# Substitutions in an antibody Fv modelled against EsxM

The target was the bacterial ESAT-6-like protein EsxM: MASRFMTDPHAMRDMAGRFEVHAQTVEDEARRMWASAQNISGAGWSGQAEATSLDTMTQMNQAFRNIVNMLHGVRDGLVRDANNYEQQEQASQQILSS

The starting Fv, with heavy (HC) and light (LC) chains each numbered sequentially, was: VH: EVQLVQSGAEVKKPGASVKVSCEASGYSFTEHRINWVRQATGQGPEWMGWMDAFFGLAGYAQKFQGRVTLTGDTSISTAYMELSSLRSEDTAVYYCARQFGDPDDPHVFAFDLWGRGTLVTVSS VL: DIVMTQSPSILSASVGDRVTITCRASQTSSNYLAWYQQKPAEAPKLLIYKTSTGFSGVPSRFSGSGSGTEFTLTISSLQPDDFGIYYCQQRYAEALNFGQGTKVEIK

In silico complex, binder last:
Amino acid sequence: MASRFMTDPHAMRDMAGRFEVHAQTVEDEARRMWASAQNISGAGWSGQAEATSLDTMTQMNQAFRNIVNMLHGVRDGLVRDANNYEQQEQASQQILSS
Amino acid sequence: EVQLVQSGAEVKKPGASVKVSCEASGYSFTEHRINWVRQATGQGPEWMGWMDAFFGLAGYAQKFQGRVTLTGDTSISTAYMELSSLRSEDTAVYYCARQFGDPDDPHVFAFDLWGRGTLVTVSS
Amino acid sequence: DIVMTQSPSILSASVGDRVTITCRASQTSSNYLAWYQQKPAEAPKLLIYKTSTGFSGVPSRFSGSGSGTEFTLTISSLQPDDFGIYYCQQRYAEALNFGQGTKVEIK
């Protein structure tokens, strides 16, 4: 099963698509959380409590950004591997037919 | 009014760079990815990449990797596309487009709002 | 690596005709395909997303269907405002690829 992924560019690209969807899911959740935090911050909180809450949400947003970036990294790696395999196959076919 | 307003037409020489702006108004700029699409005369649209101003992240179509940079400035709700090392075949209309999604189905995508386009002419 | 191929490339039709445009993907992917209409000197406009869901404000005469590698856009009764170029678009891996287009013109 693992070696089939290593030699099947369609399966690699299909998996890359799944990581893209996961990344968009995390993006959407992060946006919703940020919007909720903004509503709470504007609802009459003041002083130190608001500043601490905003700082916490900023740190959480950075964590979500890192997760999204890692998911994109996996996606991009799978696409690159699929492309490299296809190029290797094309070069082999030309050698055999020339 | 909900709209994307792009910068004006550009004429460039081969080897130069161009930076096209796309200002969002009437909606929350950080709630949607901005995609960039170009279209040469008589041809179909060609997707170039996306930019997410909320995280400051971008992704690029393979063909444009290394030549295109997509950025945004949330303080003025403006997305930018910069294309370097221009060639005559880069002559096209460049569009920015807002990505629409369904919060209940993250697989859903579409471009529901488009700028009017920016003609970039690369004359050799 | 996915190629979206539309057929026909040019479709000549009369007002009132039922027309069907086909979009074929070179690989099986998700069933999340969008259709756009483009008029001369304008940006594309979204018609259908998620293969068969009409976008807000799009007339009911536009419908989409399909799955796997074969998708269709149908206009049940062609109107004068419907002449233009139609494009499909699908996500595959990281890419959001468009078809080459189908021009619908007056017969």

Every structure and effect on binding described here was computed rather than measured.

## HC T30W

HC T30W, in CDR-H1, left predicted affinity essentially unchanged. Threonine had hydrogen-bonded to target R31 through its backbone, a bond that tryptophan kept while also leaning against the arginine. The extra surface brought no clear benefit, so the starting design remained the template.

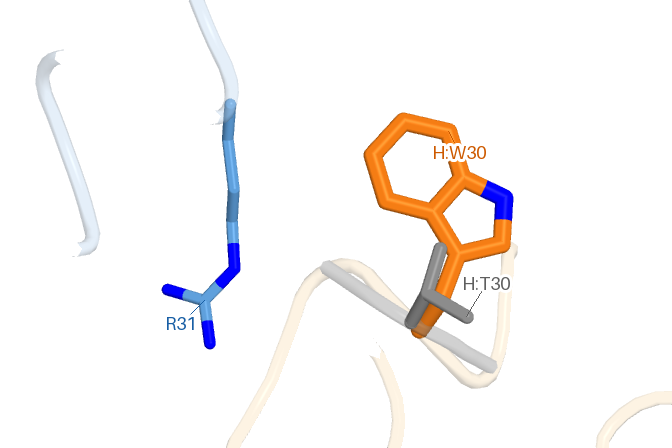
HC T30W near target R31, with the old side chain in gray, the new one in orange and target residues in blue. Dashes in these pictures mark polar contacts in a single prediction; the description keeps to bonds found in a majority of the models.

## HC P103A

With HC P103A, in CDR-H3, predicted affinity increased. Proline had only grazed target R32, and alanine made similarly faint contact with target D28 and R32. Nearby, however, HC Q99 gained a hydrogen bond to target Q24 and HC F109 settled against target E20 and V21, although HC R33 lost touch with target Q24. Removing the rigid proline may have let the loop seat better. This variant became the template.

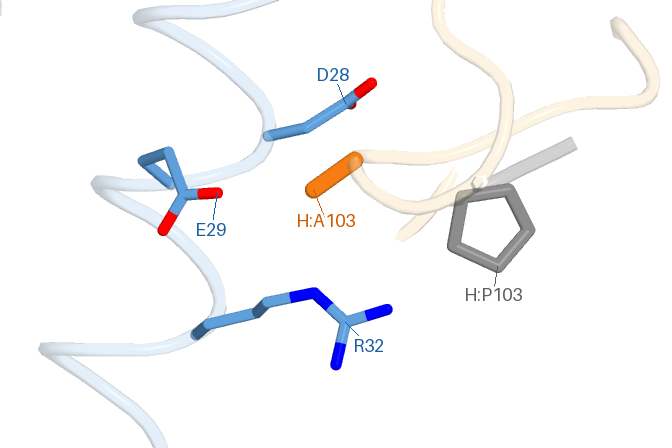
HC P103A with target D28, E29 and R32.

## HC D52N, LC Y32P and LC R91F

Together, HC D52N, LC Y32P and LC R91F were predicted to stabilize the complex. In CDR-H2, the aspartate had formed a salt bridge with target R31 but sat close to the like charge of target E27. Neutral asparagine gave up the bridge and hydrogen-bonded to that glutamate, plausibly relieving repulsion.

In CDR-L3, phenylalanine kept the arginine's contact with target G17 and also lay against target E20. LC 32 had no consistent contact with either side chain, though nearby LC S30 gained hydrogen bonds to target D14. All three substitutions entered the template, their separate contributions unknown.

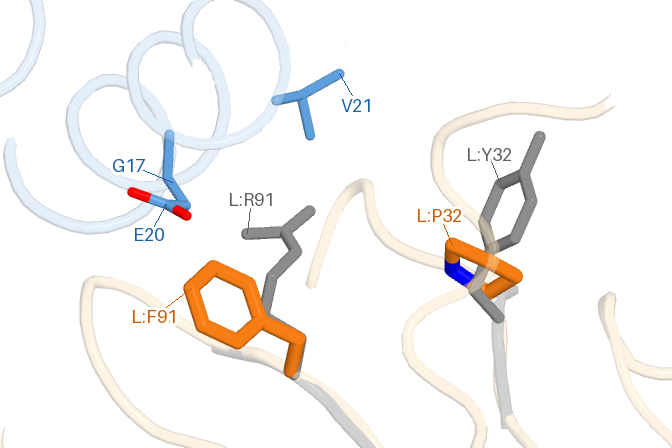
LC R91F and LC Y32P with target G17, E20 and V21.

## HC F55P, LC F91L and LC E94L

The variant carrying HC F55P, LC F91L and LC E94L was expected to be a much weaker binder and was dropped. It could not be placed reliably on the target, so its contacts are unknown. In the template, HC F55 of CDR-H2 had rested against target E27, A30, F64, R65 and V68, a broad surface that proline probably could not cover. The leucines also removed the LC F91 ring and the salt bridge from LC E94 to target R75.

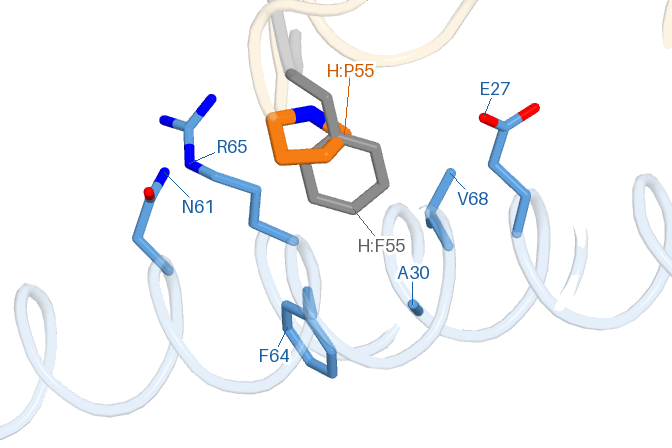
HC F55P with target E27, A30, N61, F64, R65 and V68.

## HC W50F, HC F55M and LC F91P

Predicted affinity fell sharply with HC W50F, HC F55M and LC F91P, leaving the template unchanged. HC F50 still met target H72, as tryptophan had, and HC M55 kept the phenylalanine's contacts except for target A30. LC P91, however, no longer reached target G17 or E20, and HC D104 lost a salt bridge to target R32. Smaller side chains may have loosened the fit, but no single substitution can be blamed.

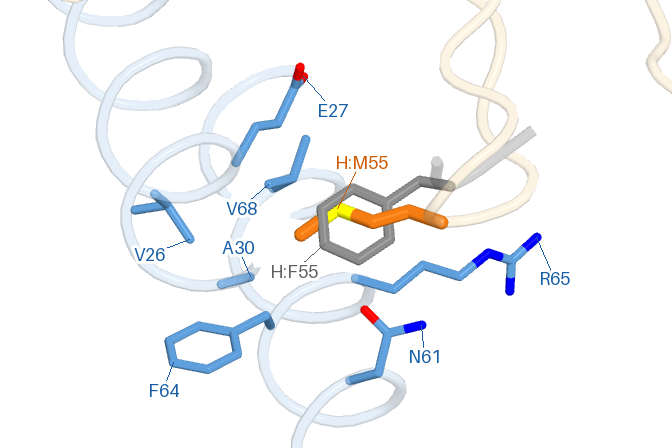
HC F55M with target residues including E27, A30, F64, R65 and V68.

## HC F54D, LC F91Y and LC Y92Q

Combining HC F54D, LC F91Y and LC Y92Q was predicted to destabilize the complex severely. The variant yielded no dependable binding geometry and was set aside. HC F54 had nestled among target A30, R31, W34 and N61, where a small, charged aspartate would probably replace an aromatic ring poorly. In CDR-L3, LC 91 gained a hydroxyl, while LC 92 lost the tyrosine that had hydrogen-bonded to target H10 and leaned on target R13.

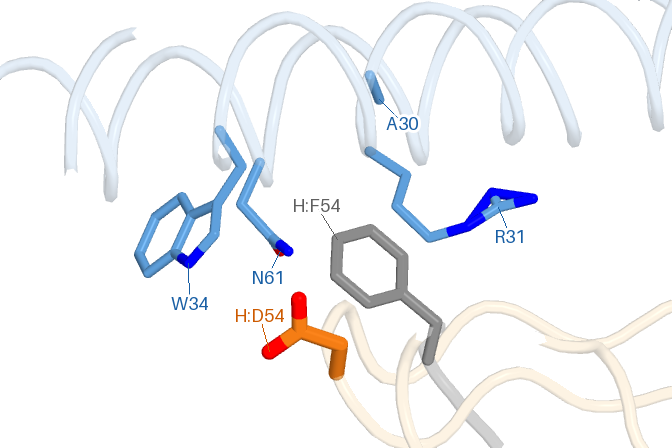
HC F54D with target A30, R31, W34 and N61.

## HC G101R and HC H107R

The CDR-H3 pair HC G101R and HC H107R was expected to enhance affinity. Glycine had made no lasting contact, whereas HC R101 hydrogen-bonded to target Q24 and formed a salt bridge with target D28. HC R107 retained the histidine's contact with target V21. A long, positive side chain reaching an acidic residue is the likeliest explanation, even though the bridge from HC D104 to target R32 was lost. Both arginines joined the template.

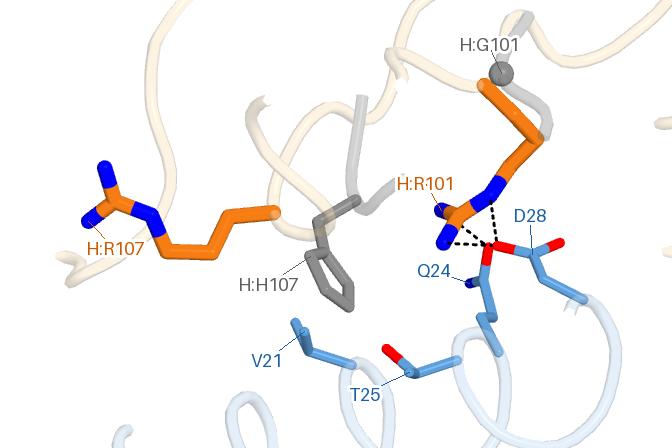
HC G101R and HC H107R with target V21, Q24, T25 and D28.

## HC F54W, HC F55Y and LC Y92W

Three aromatic exchanges, HC F54W, HC F55Y and LC Y92W, decreased predicted affinity and were not kept. Both new HC rings hydrogen-bonded to target N61, but both lost target A30, and HC Y55 also left target V68. LC W92 traded the tyrosine's hydrogen bond to target H10 for one to target D14. The new polar contacts may not have repaid the lost nonpolar fit.

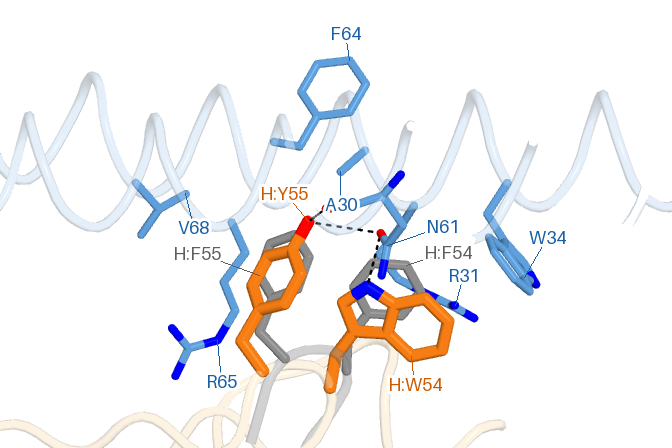
HC F54W and HC F55Y with target residues including A30, W34, N61 and V68.

## LC S29G and LC A93L

LC S29G with LC A93L was expected to reduce affinity greatly, so the template stood. In CDR-L3, leucine extended the alanine's contact with target R13 to target A16 and V79. In CDR-L1, glycine lost the serine's slight touch on target D14. Hydrogen bonds also vanished from the LC S30 backbone to target D14 and from HC R101 to target Q24. Added bulk or a looser loop may have shifted the Fv, but the contacts do not fully explain so large a predicted drop.

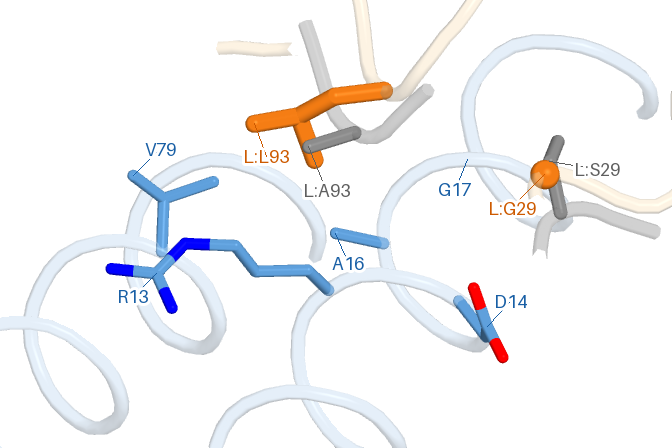
LC A93L and LC S29G with target R13, D14, A16, G17 and V79.

## HC T30S, HC R33F and HC L57M

A variant with HC T30S, HC R33F and HC L57M was expected to be a weaker binder and went no further. In CDR-H1, HC R33 had formed salt bridges with target E20 and E27; phenylalanine kept only the contact with target Q24. HC S30 lost the backbone hydrogen bond to target R31, while HC M57 added target V68 to the leucine's contact with target R65. Removing a positive charge between acidic residues was plausibly the main cost.

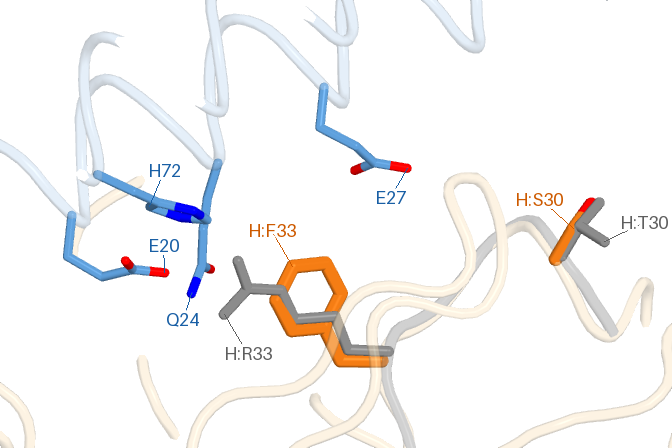
HC R33F and HC T30S with target E20, Q24, E27 and H72.

## HC R33S and LC Y92R

With HC R33S and LC Y92R, predicted affinity dropped steeply, and the template was retained. No trustworthy model of the complex emerged. Short, neutral serine could not reproduce the arginine's salt bridges to target E20 and E27. Meanwhile, replacing LC Y92 put a positive charge where a ring had lain against target R13, possibly adding repulsion.

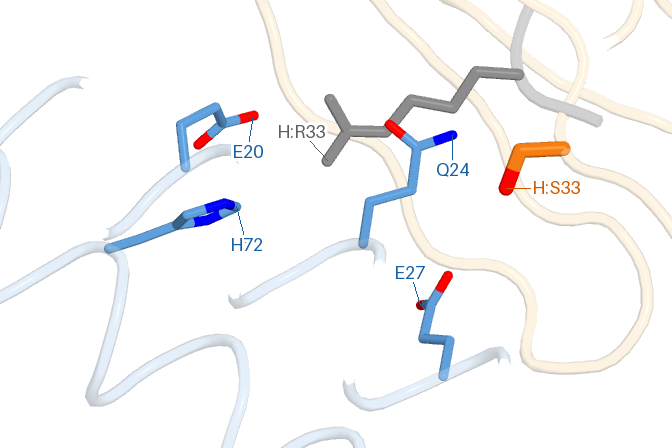
HC R33S with target E20, Q24, E27 and H72.

## HC R101G and LC F91R

HC R101G and LC F91R, both reversions, were predicted to destabilize the complex and were rejected. Glycine gave up the bonds to target Q24 and D28. LC R91 hydrogen-bonded to the backbone of target G17 but lost the ring's contact with target E20. This fitted the earlier predicted gains involving HC R101 and LC F91, without separating their effects.

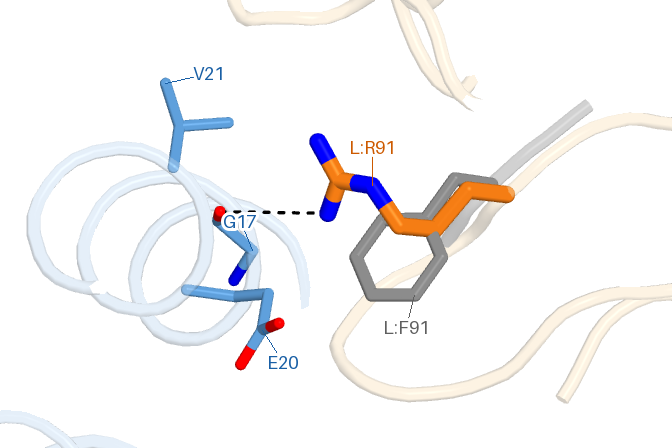
LC F91R with target G17, E20 and V21.

## HC N52D and LC E94Y

Pairing HC N52D with LC E94Y was expected to reduce affinity, and neither was adopted. Aspartate regained its salt bridge with target R31 but again faced target E27 without the asparagine's hydrogen bond. LC Y94 lay against target E20 and R75 and removed a like-charge approach to target D76, yet lost the bridge to target R75 and contact with target V79. Either trade could have been costly.

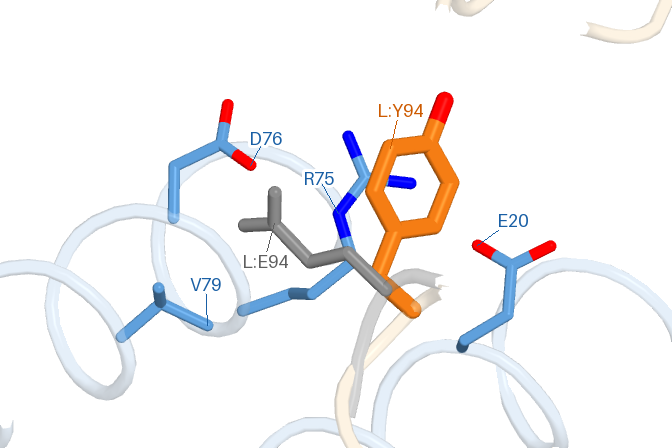
LC E94Y with target E20, R75, D76 and V79.

## HC L57T

HC L57T, in CDR-H2, made no appreciable difference to predicted affinity. Leucine had rested on target R65, which the shorter threonine only brushed. Elsewhere, HC N52 gained a hydrogen bond to target R31 and HC F55 lost target V68. The leucine's contact therefore seemed dispensable, though it stayed in the template.

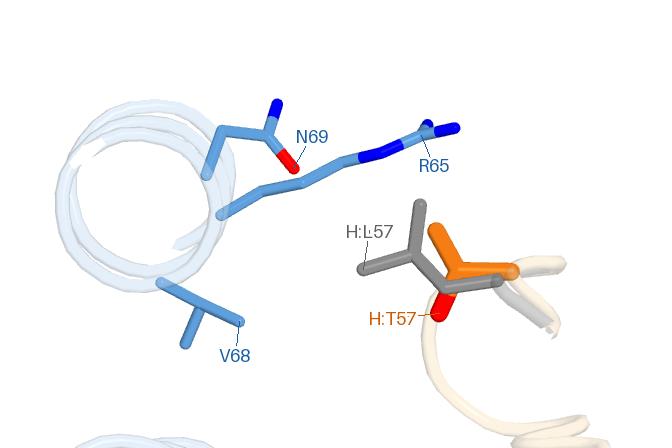
HC L57T with target R65, V68 and N69.

## LC T28A, LC S29K and LC S30T

Changing CDR-L1 with LC T28A, LC S29K and LC S30T decreased predicted affinity, so the template was kept. Alanine lost the threonine's faint contact with target D14, while lysine lay against that aspartate without a salt bridge. LC T30 retained none of the serine's hydrogen bonds to target D14 and R18, perhaps because of its extra methyl group or its altered neighbours.

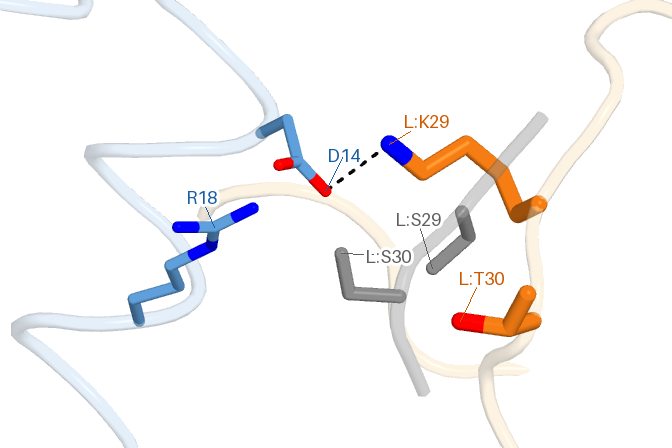
LC S30T and LC S29K with target D14 and R18.

## The final design

The best design carried HC D52N, HC G101R, HC P103A, HC H107R, LC Y32P and LC R91F. It was expected to be a much stronger binder than the starting Fv, although its modelled interface was only moderately certain.

Its sequence was: VH: EVQLVQSGAEVKKPGASVKVSCEASGYSFTEHRINWVRQATGQGPEWMGWMNAFFGLAGYAQKFQGRVTLTGDTSISTAYMELSSLRSEDTAVYYCARQFRDADDPRVFAFDLWGRGTLVTVSS VL: DIVMTQSPSILSASVGDRVTITCRASQTSSNPLAWYQQKPAEAPKLLIYKTSTGFSGVPSRFSGSGSGTEFTLTISSLQPDDFGIYYCQQFYAEALNFGQGTKVEIK

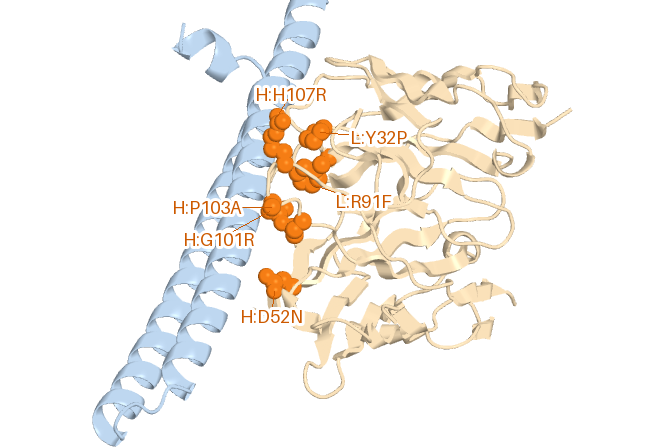
The final complex, with the target in pale blue, the binder in pale orange and side chains that differ from the start as orange spheres.

## What EsxM wants from a binder

Because most substitutions came in groups, these preferences are largely inferred. Along the target's helical face, the predictions favored arginine at HC 33 and HC 101, facing target E20, E27 and D28, with neutral asparagine at HC 52. They favored phenylalanine at HC 54 and HC 55, covering the patch around target A30, W34, F64 and V68. Alanine at HC 103 was preferred to proline, apparently by helping CDR-H3 settle.

On the light chain, the predictions favored phenylalanine at LC 91 against target E20, tyrosine at LC 92 beside target H10 and R13, and glutamate at LC 94 opposite target R75. Small residues suited LC 93 and LC 30, where serine bonded to target D14 and R18.

The predictions argued against removing the arginines' charge, replacing the key aromatic rings even with larger ones, or placing an acid beside target E27. Extra contact alone was no guarantee of higher predicted affinity.